# Fitting a helical minibinder to a DUF3617 sheet

A glycine, flanked by a tyrosine and an arginine, sat on one strand of the binding site. The target was a DUF3617 domain-containing protein from an unclassified Sphingomonas, and the binder was a 64-residue minibinder with two helices. Every structure and binding outcome here came from computation, and none from experiment.

Target sequence: MAGAVAATLALPLAAADAPTLAVLRGLELGQWQLREIGPRGGERSICLGDMETLIQLQHPRGGCSRYVIDDRTAHGTIHYTCPGSGYGRTTIDLVTPRSVRIETQGVASGAPFHLELNARRMGACTGS

Starting binder: MTNEEIYLALKKGVKILEEIKDALIDYYKKNEPEKADEMSEIITFNLNEMAFGLISFVKKLMDQ

Predicted starting complex, target first:
Amino acid sequence: MAGAVAATLALPLAAADAPTLAVLRGLELGQWQLREIGPRGGERSICLGDMETLIQLQHPRGGCSRYVIDDRTAHGTIHYTCPGSGYGRTTIDLVTPRSVRIETQGVASGAPFHLELNARRMGACTGS
Amino acid sequence: MTNEEIYLALKKGVKILEEIKDALIDYYKKNEPEKADEMSEIITFNLNEMAFGLISFVKKLMDQ
């Protein structure tokens, strides 16, 4: 029995541009603070000129294909595959207009990863 | 068994799933080439989902 999700997702291949998520379109560019949830939780700040960067934090280079699993206004799930270097699944949930929760897991250069992050916009980019 | 040894076992398990994925895709490319693109997408989606589930489960248990 396929799950309720699997029935129709055999797959579109590609438009010219990689698919993205509606949840990202409502977010403002700028300086964002990323805080990892968990016992080893760390924090870093990043100037985001493209909110799609949040999809592939463990694979920042381009050239990956993407496949949208769930694309709702406040919740999105997307797979990506970067041939020869890894693959992942990223879920983004809107918390407020300036904050999201991100779960991303997969394999980067043979190493499995799983991150849960709170991301929050701090304002315009500074010191870039 | 230590947390490090559990993570090494996870890495091996994920690599086995990747090898199964590649073998299945290769099978269709060689034996049913007119289906190969469709089957590659189905196989990739399902095997990757298995890997994501395994990774998430192990890491959540180890991070408690």
């Amino acid at each position: 029995m396929a799950g309720a999700v699997a029935a129709t997702l055999a797959l579109p291949l590609a438009a010219a541009d990689a698919p993205t998520l509606a949840v990202l379109r409502g977010l403002e560019l700028g300086q964002w603070q990323l805080r990892e949830i968990g016992p080893r939780g760390g924090e870093r700040s990043i100037c985001l000129g493209d909110m799609e960067t949040l999809i592939q934090l463990q694979h920042p280079r381009g050239g990956c294909s993407r496949y949208v699993i769930d694309d709702r206004t406040a919740h999105g799930t997307i797979h990506y595959t970067c041939p020869g270097s890894g693959y992942g699944r990223t879920t983004i949930d809107l918390v407020t207009p300036r904050s999201v929760r991100i779960e991303t897991q997969g394999v980067a250069s043979g190493a499995p990863f799983h991150l849960e992050l709170n991301a929050r916009r701090m304002g315009a980019c500074t010191g870039s | 068994m230590t947390n490090e040894e559990i993570y090494l076992a996870l890495k091996k398990g994920v690599k086995i799933l990747e090898e199964i994925k590649d073998a299945l895709i290769d099978y269709y490319k060689k034996n049913e080439p007119e289906k190969a693109d469709e089957m590659s997408e189905i196989i990739t989606f399902n095997l990757n989902e298995m890997a994501f589930g395994l990774i998430s489960f192990v890491k959540k248990l180890m991070d408690q």

Each variant was built on the current lead, the best design up to that point. Swaps always refer to the binder.

## Around target Tyr87 and Pro112

The first variant combined E18D and E32K. Binder Glu18, on helix 1, lay against target Tyr87 and hydrogen-bonded to it, while Glu32 in the binder's loop had no lasting target contact. Predicted affinity was higher, and this became the current lead. Asp18 kept the same interactions, and binder Lys11 and Val14 gained contacts with target Gly110 and Val107, respectively. The shorter acid may have let helix 1 settle closer, but neither swap was tested alone.

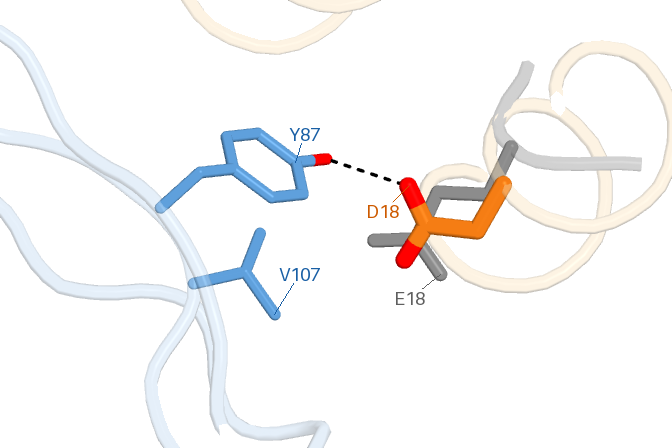
E18D, with the old side chain in gray, the new one in orange, and target Tyr87 and Val107 in blue. These views use one predicted model apiece and draw its polar contacts as dashes; a bond that most other predictions lack is treated as absent in the text.

Next came Y7L, N48Y, E49A and I55E. Binder Tyr7 had touched target Pro112. On helix 2, Asn48 met target Tyr87, Glu49 hydrogen-bonded to target His79 and formed a salt bridge with Arg89, and Ile55 covered target Gly106 and Pro112. The predicted loss was large, and the binder could not be placed reliably. Removing a salt bridge and putting a charge against a nonpolar patch were both plausible causes.

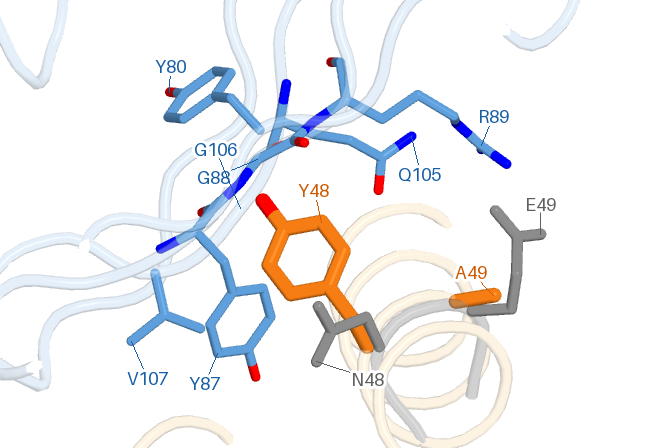
N48Y and E49A, overlaid on the earlier design's pose, near target Tyr87, Gly88 and Arg89.

L10Y and I55V changed two binder residues resting on target Pro112, with Ile55 also reaching target Gly106. This was a far poorer predicted binder. Both new side chains still met the proline, but Val55 no longer reached the glycine. Valine may have been too short, though the bulkier Tyr10 could also have contributed.

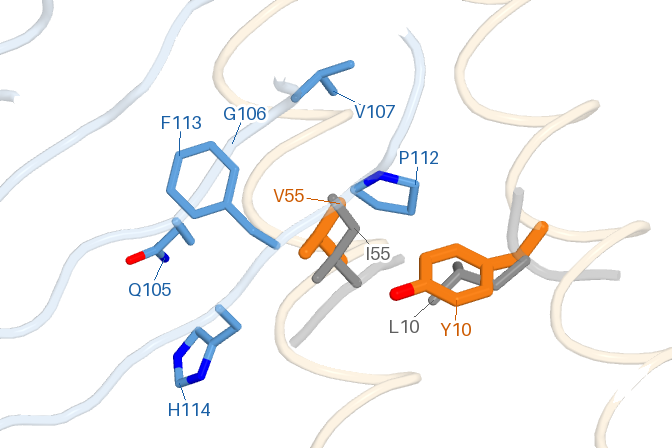
I55V and L10Y beside target Gly106, Pro112 and His114.

N48Q lengthened a binder amide that leaned on target Tyr87. The swap was predicted to strengthen binding and was carried forward. Gln48 kept that contact and added hydrogen bonds to target His79 and Thr81, suggesting that the extra methylene brought its amide within reach of the neighboring strand.

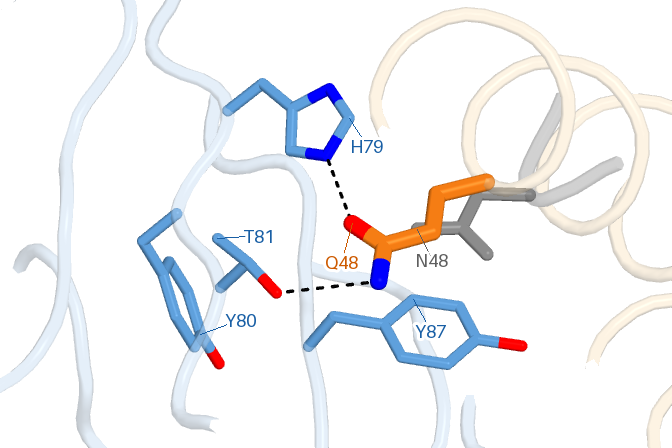
N48Q with target His79, Thr81 and Tyr87.

## Helix 2 across the sheet

K11L, F45M, E49D and F52W went in together. Binder Lys11 had touched target Pro112, Phe45 sat among target Pro12, Tyr67, Ile69 and His79, and Glu49 engaged target His79 and Arg89. Binder Phe52 lay over target Gly88 and Gly106, surrounded by His79, Tyr87, Arg89 and Gln105. Predicted affinity was much lower. No dependable bound arrangement emerged, so the damage could not be traced to one swap.

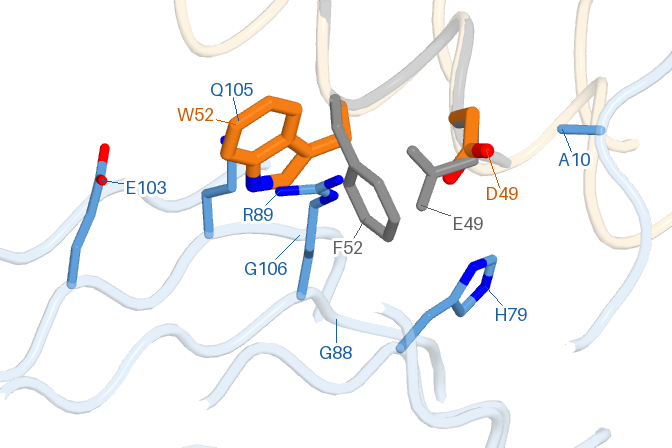
F52W and E49D, superimposed on the earlier design's pose, with target His79, Gly88, Arg89 and Gln105.

Another variant carried G13A, F45K, N46I and F52L, replacing both of those sheet-facing phenylalanines. Binder Gly13 had no regular partner, and Asn46 touched target Leu9. The result was a predicted loss. Lys45 reached only target Tyr67, Ile46 made no lasting contact, and Leu52 missed target His79 and both glycines. Binder Asp18 and Glu49 also lost hydrogen bonds. Flat rings probably covered this surface better than their aliphatic replacements.

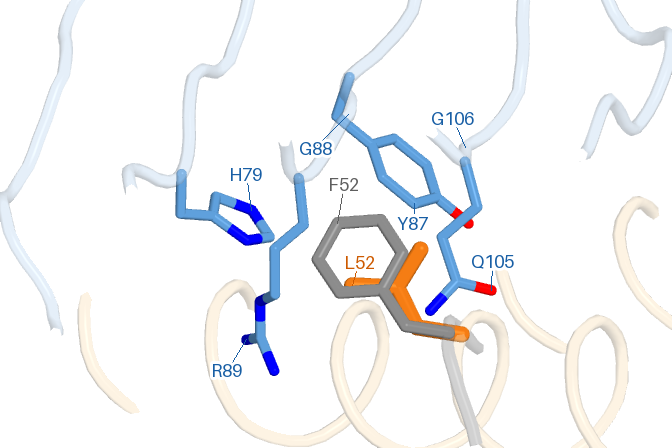
F52L among target His79, Tyr87, Gly88, Arg89, Gln105 and Gly106.

Q48K put a positive charge in place of the amide bonded to target His79 and Thr81. It was predicted to weaken binding greatly. Lys48 retained target Thr81 and Tyr87 but lost the histidine bond. Binder Phe45 also left target Tyr67, while binder Asp63 picked up target Pro39. An amide can both donate and accept hydrogen bonds, whereas lysine's side chain only donates, which may explain the difference.

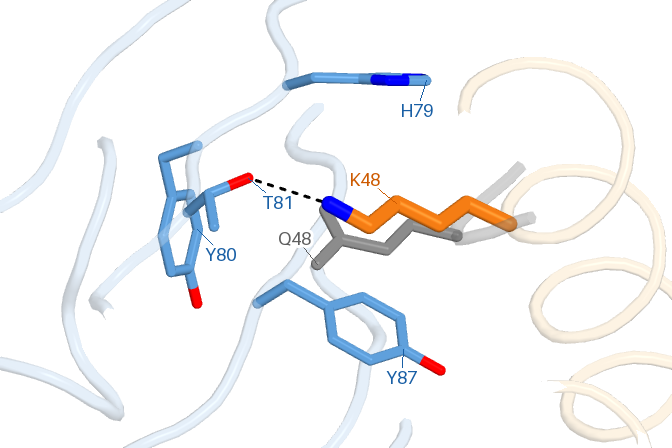
Q48K next to target His79, Thr81 and Tyr87.

## The binder's outer positions and the rim of the site

E4K and L47M altered binder positions with no persistent target contact. Predicted affinity was essentially unchanged, and the current lead stayed. Neither new residue engaged the target. Binder Asp18 lost its hold on target Tyr87, which suggested that this interaction was dispensable.

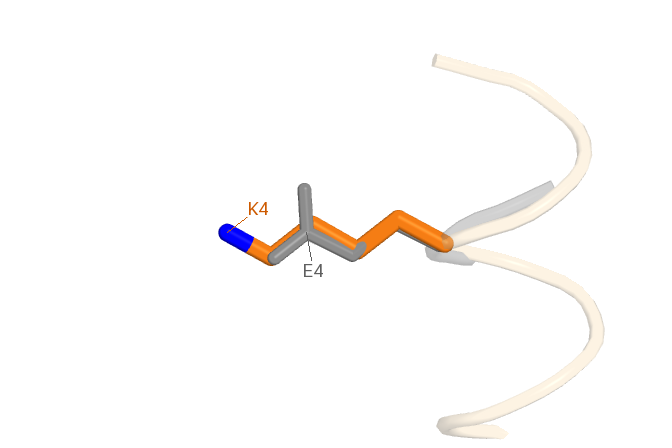
E4K, with no target residue near enough to draw.

Y7N, I42F, E49D and I55Y followed. Binder Tyr7 had rested on target Pro112 and hydrogen-bonded to its backbone, and Ile42 touched target Leu11. Binder Glu49 paired with target His79 and Arg89, while Ile55 spanned target Gly106, Pro112 and His114. The variant was a much poorer predicted binder, with no trustworthy placement on the target. Tyr55 may have been too bulky or Asp49 too short, but these effects were not separated.

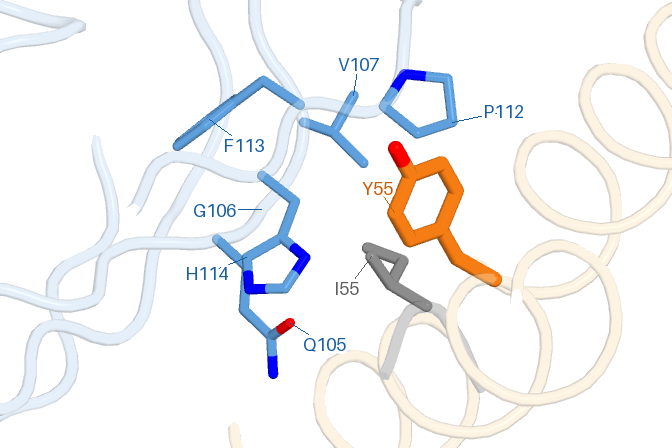
I55Y with target Gly106, Pro112 and His114.

E4K, I6K, A9I and K35Q all changed binder residues that lacked a regular target partner. They gave a predicted gain and became part of the current lead. None formed a lasting target contact, and binder Asp18 again let go of target Tyr87. The contacts did not explain the improvement.

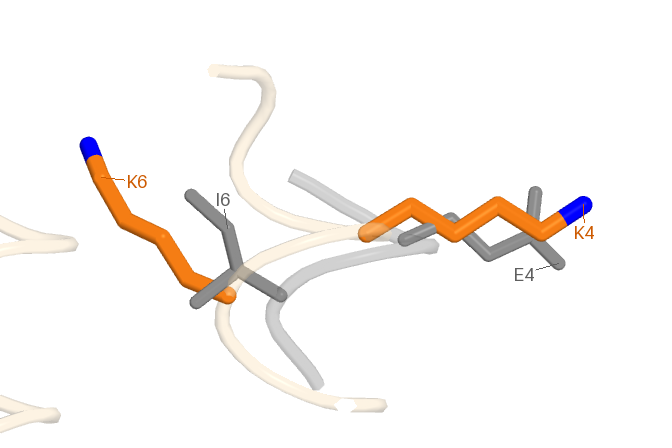
E4K and I6K, with no target residue within drawing range.

## Over target Gly88 and Gly106

F52W, by itself, enlarged the binder ring lying over the two target glycines. Predicted affinity was far lower. Trp52 kept most of its neighbors and hydrogen-bonded to the backbone of target Gln105, but lost target Gly106. Elsewhere, binder Gln48 lost its bond to target His79, and binder Glu41 came away from target Tyr67. The larger ring probably disturbed the seating of helix 2, at a cost that a new hydrogen bond could not repay.

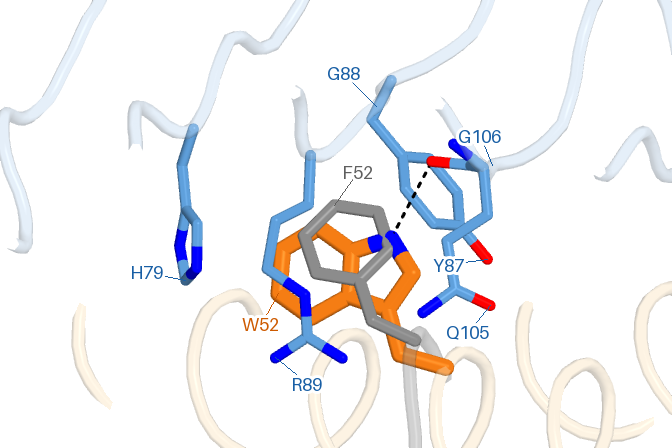
F52W amid target His79, Gly88, Arg89, Gln105 and Gly106.

F45W, E49I, F52Y and I55V reworked the stripe of helix 2 running from target Tyr67, past His79 and Arg89, to the glycines and Pro112. A large predicted loss followed. Trp45 missed target Pro12, Ile49 made no lasting contact, Tyr52 lost target Tyr87 and Gly106, and Val55 kept only target Pro112. The missing salt bridge and less complete packing may both have mattered.

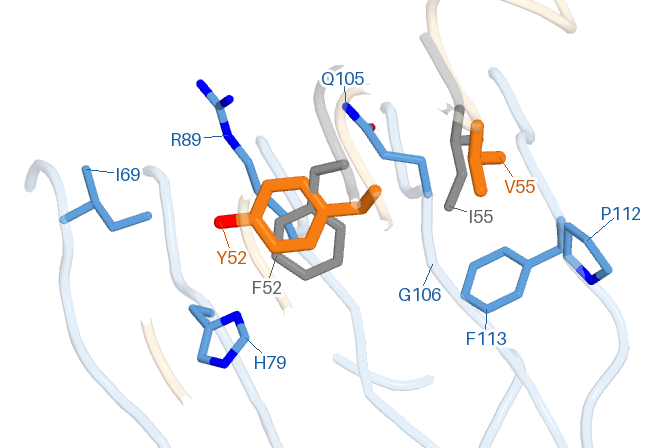
F52Y and I55V near target His79, Arg89, Gly106 and Pro112.

Y7L and I55S replaced two binder residues bordering target Pro112, including the tyrosine bonded to its backbone. Together they were predicted to weaken binding sharply. The binder shifted: Leu7 had no regular partner, and binder Leu10 left the proline as Val58 moved onto it. Ser55 touched target Gly106 and bonded to Gln105, but gave up Pro112 and His114. The new polar contact apparently could not replace the original nonpolar fit.

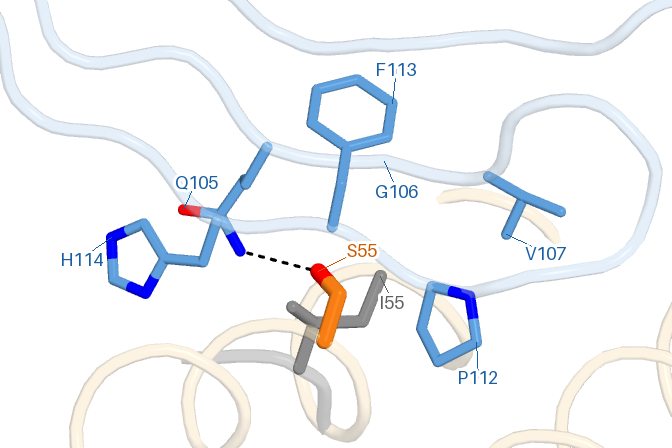
I55S beside target Gln105, Gly106 and Pro112.

The next set was K29R, E41K, F52L and S56R. Binder Lys29 had no consistent contact, Glu41 bonded to target Tyr67, Phe52 covered the target glycines, and Ser56 grazed target Gln105. This was a poorer predicted binder. Arg29 stayed unengaged, Lys41 and Arg56 only brushed the target, and Leu52 kept just target Arg89 and Gln105. As in the earlier leucine variant, binder Glu49 lost its bond to target His79, hinting that Phe52 helped position its neighbors.

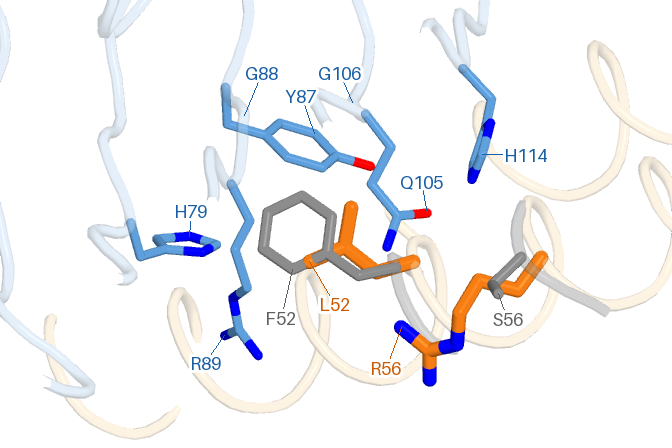
F52L and S56R with target Arg89, Gln105 and His114.

## Along target His79 and Thr81

F45Y, Q48R and E49M changed binder residues that all touched target His79, and came with I55Y at the contact with target Gly106, Pro112 and His114. The predicted loss was severe, and no convincing complex was obtained. Disrupting the polar network around the histidine was one possible cause, and crowding by the new tyrosines was another.

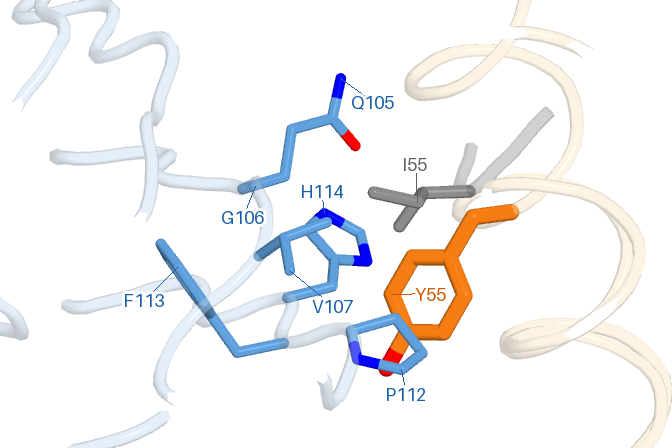
I55Y near target Gln105, Gly106, Pro112 and His114.

E41N, N46G, Q48E and A51S also lay on helix 2. The old residues had, in turn, bonded to target Tyr67, bonded to the backbone of target Ala10, bridged target His79 and Thr81, and touched target Tyr87. Predicted affinity held about level, so the swaps were not kept. Asn41 and Glu48 preserved their positions' hydrogen bonds, while Gly46 lost contact. Binder Ser51 and Asp18 gained bonds to target Tyr87, so gains and losses may have canceled. Glu48 fitted the idea that this position needed a hydrogen-bond acceptor with enough reach.

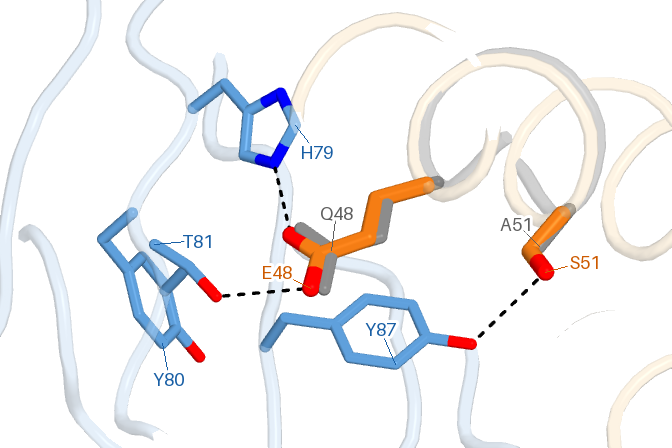
Q48E and A51S with target His79, Thr81 and Tyr87.

## The whole interface

The best design carried E4K, I6K, A9I, E18D, E32K, K35Q and N48Q. It was a far better predicted binder than the start, with a confidently modelled interface.

Final binder: MTNKEKYLILKKGVKILDEIKDALIDYYKKNKPEQADEMSEIITFNLQEMAFGLISFVKKLMDQ

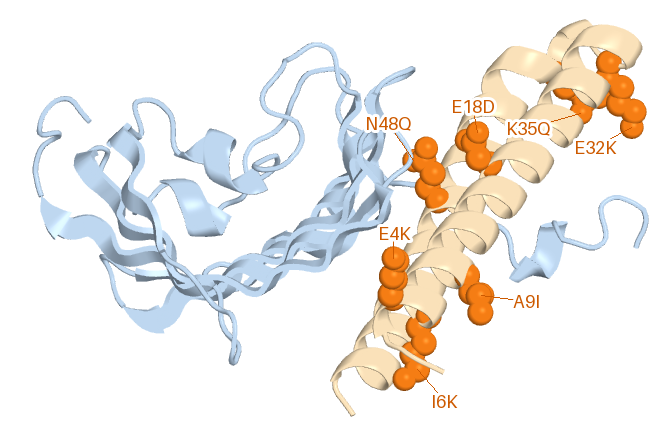
The final complex, with the target in pale blue, the binder in pale orange, and side chains that differ from the start as orange spheres.

The predictions favored a closely fitted nonpolar stripe on binder helix 2: Phe45 against target Tyr67 and Ile69, Phe52 over target Gly88 and Gly106, and Ile55 between target Gly106 and Pro112. Binder Tyr7, Leu10, Lys11 and Val14 enclosed that proline from helix 1. Alongside the stripe, they favored binder Gln48 bridging target His79 and Thr81, with glutamate tolerated there in one combination, and binder Glu49 pairing with target His79 and Arg89.

The clearest things to avoid were tryptophan at binder position 52 and lysine at 48, each a large predicted loss on its own. Every variant that changed binder position 7, 45, 49 or 55 also had lower predicted affinity, although always in combination with other swaps. Positions away from the target were the safer places to vary, as long as the central side chains kept their size and chemistry.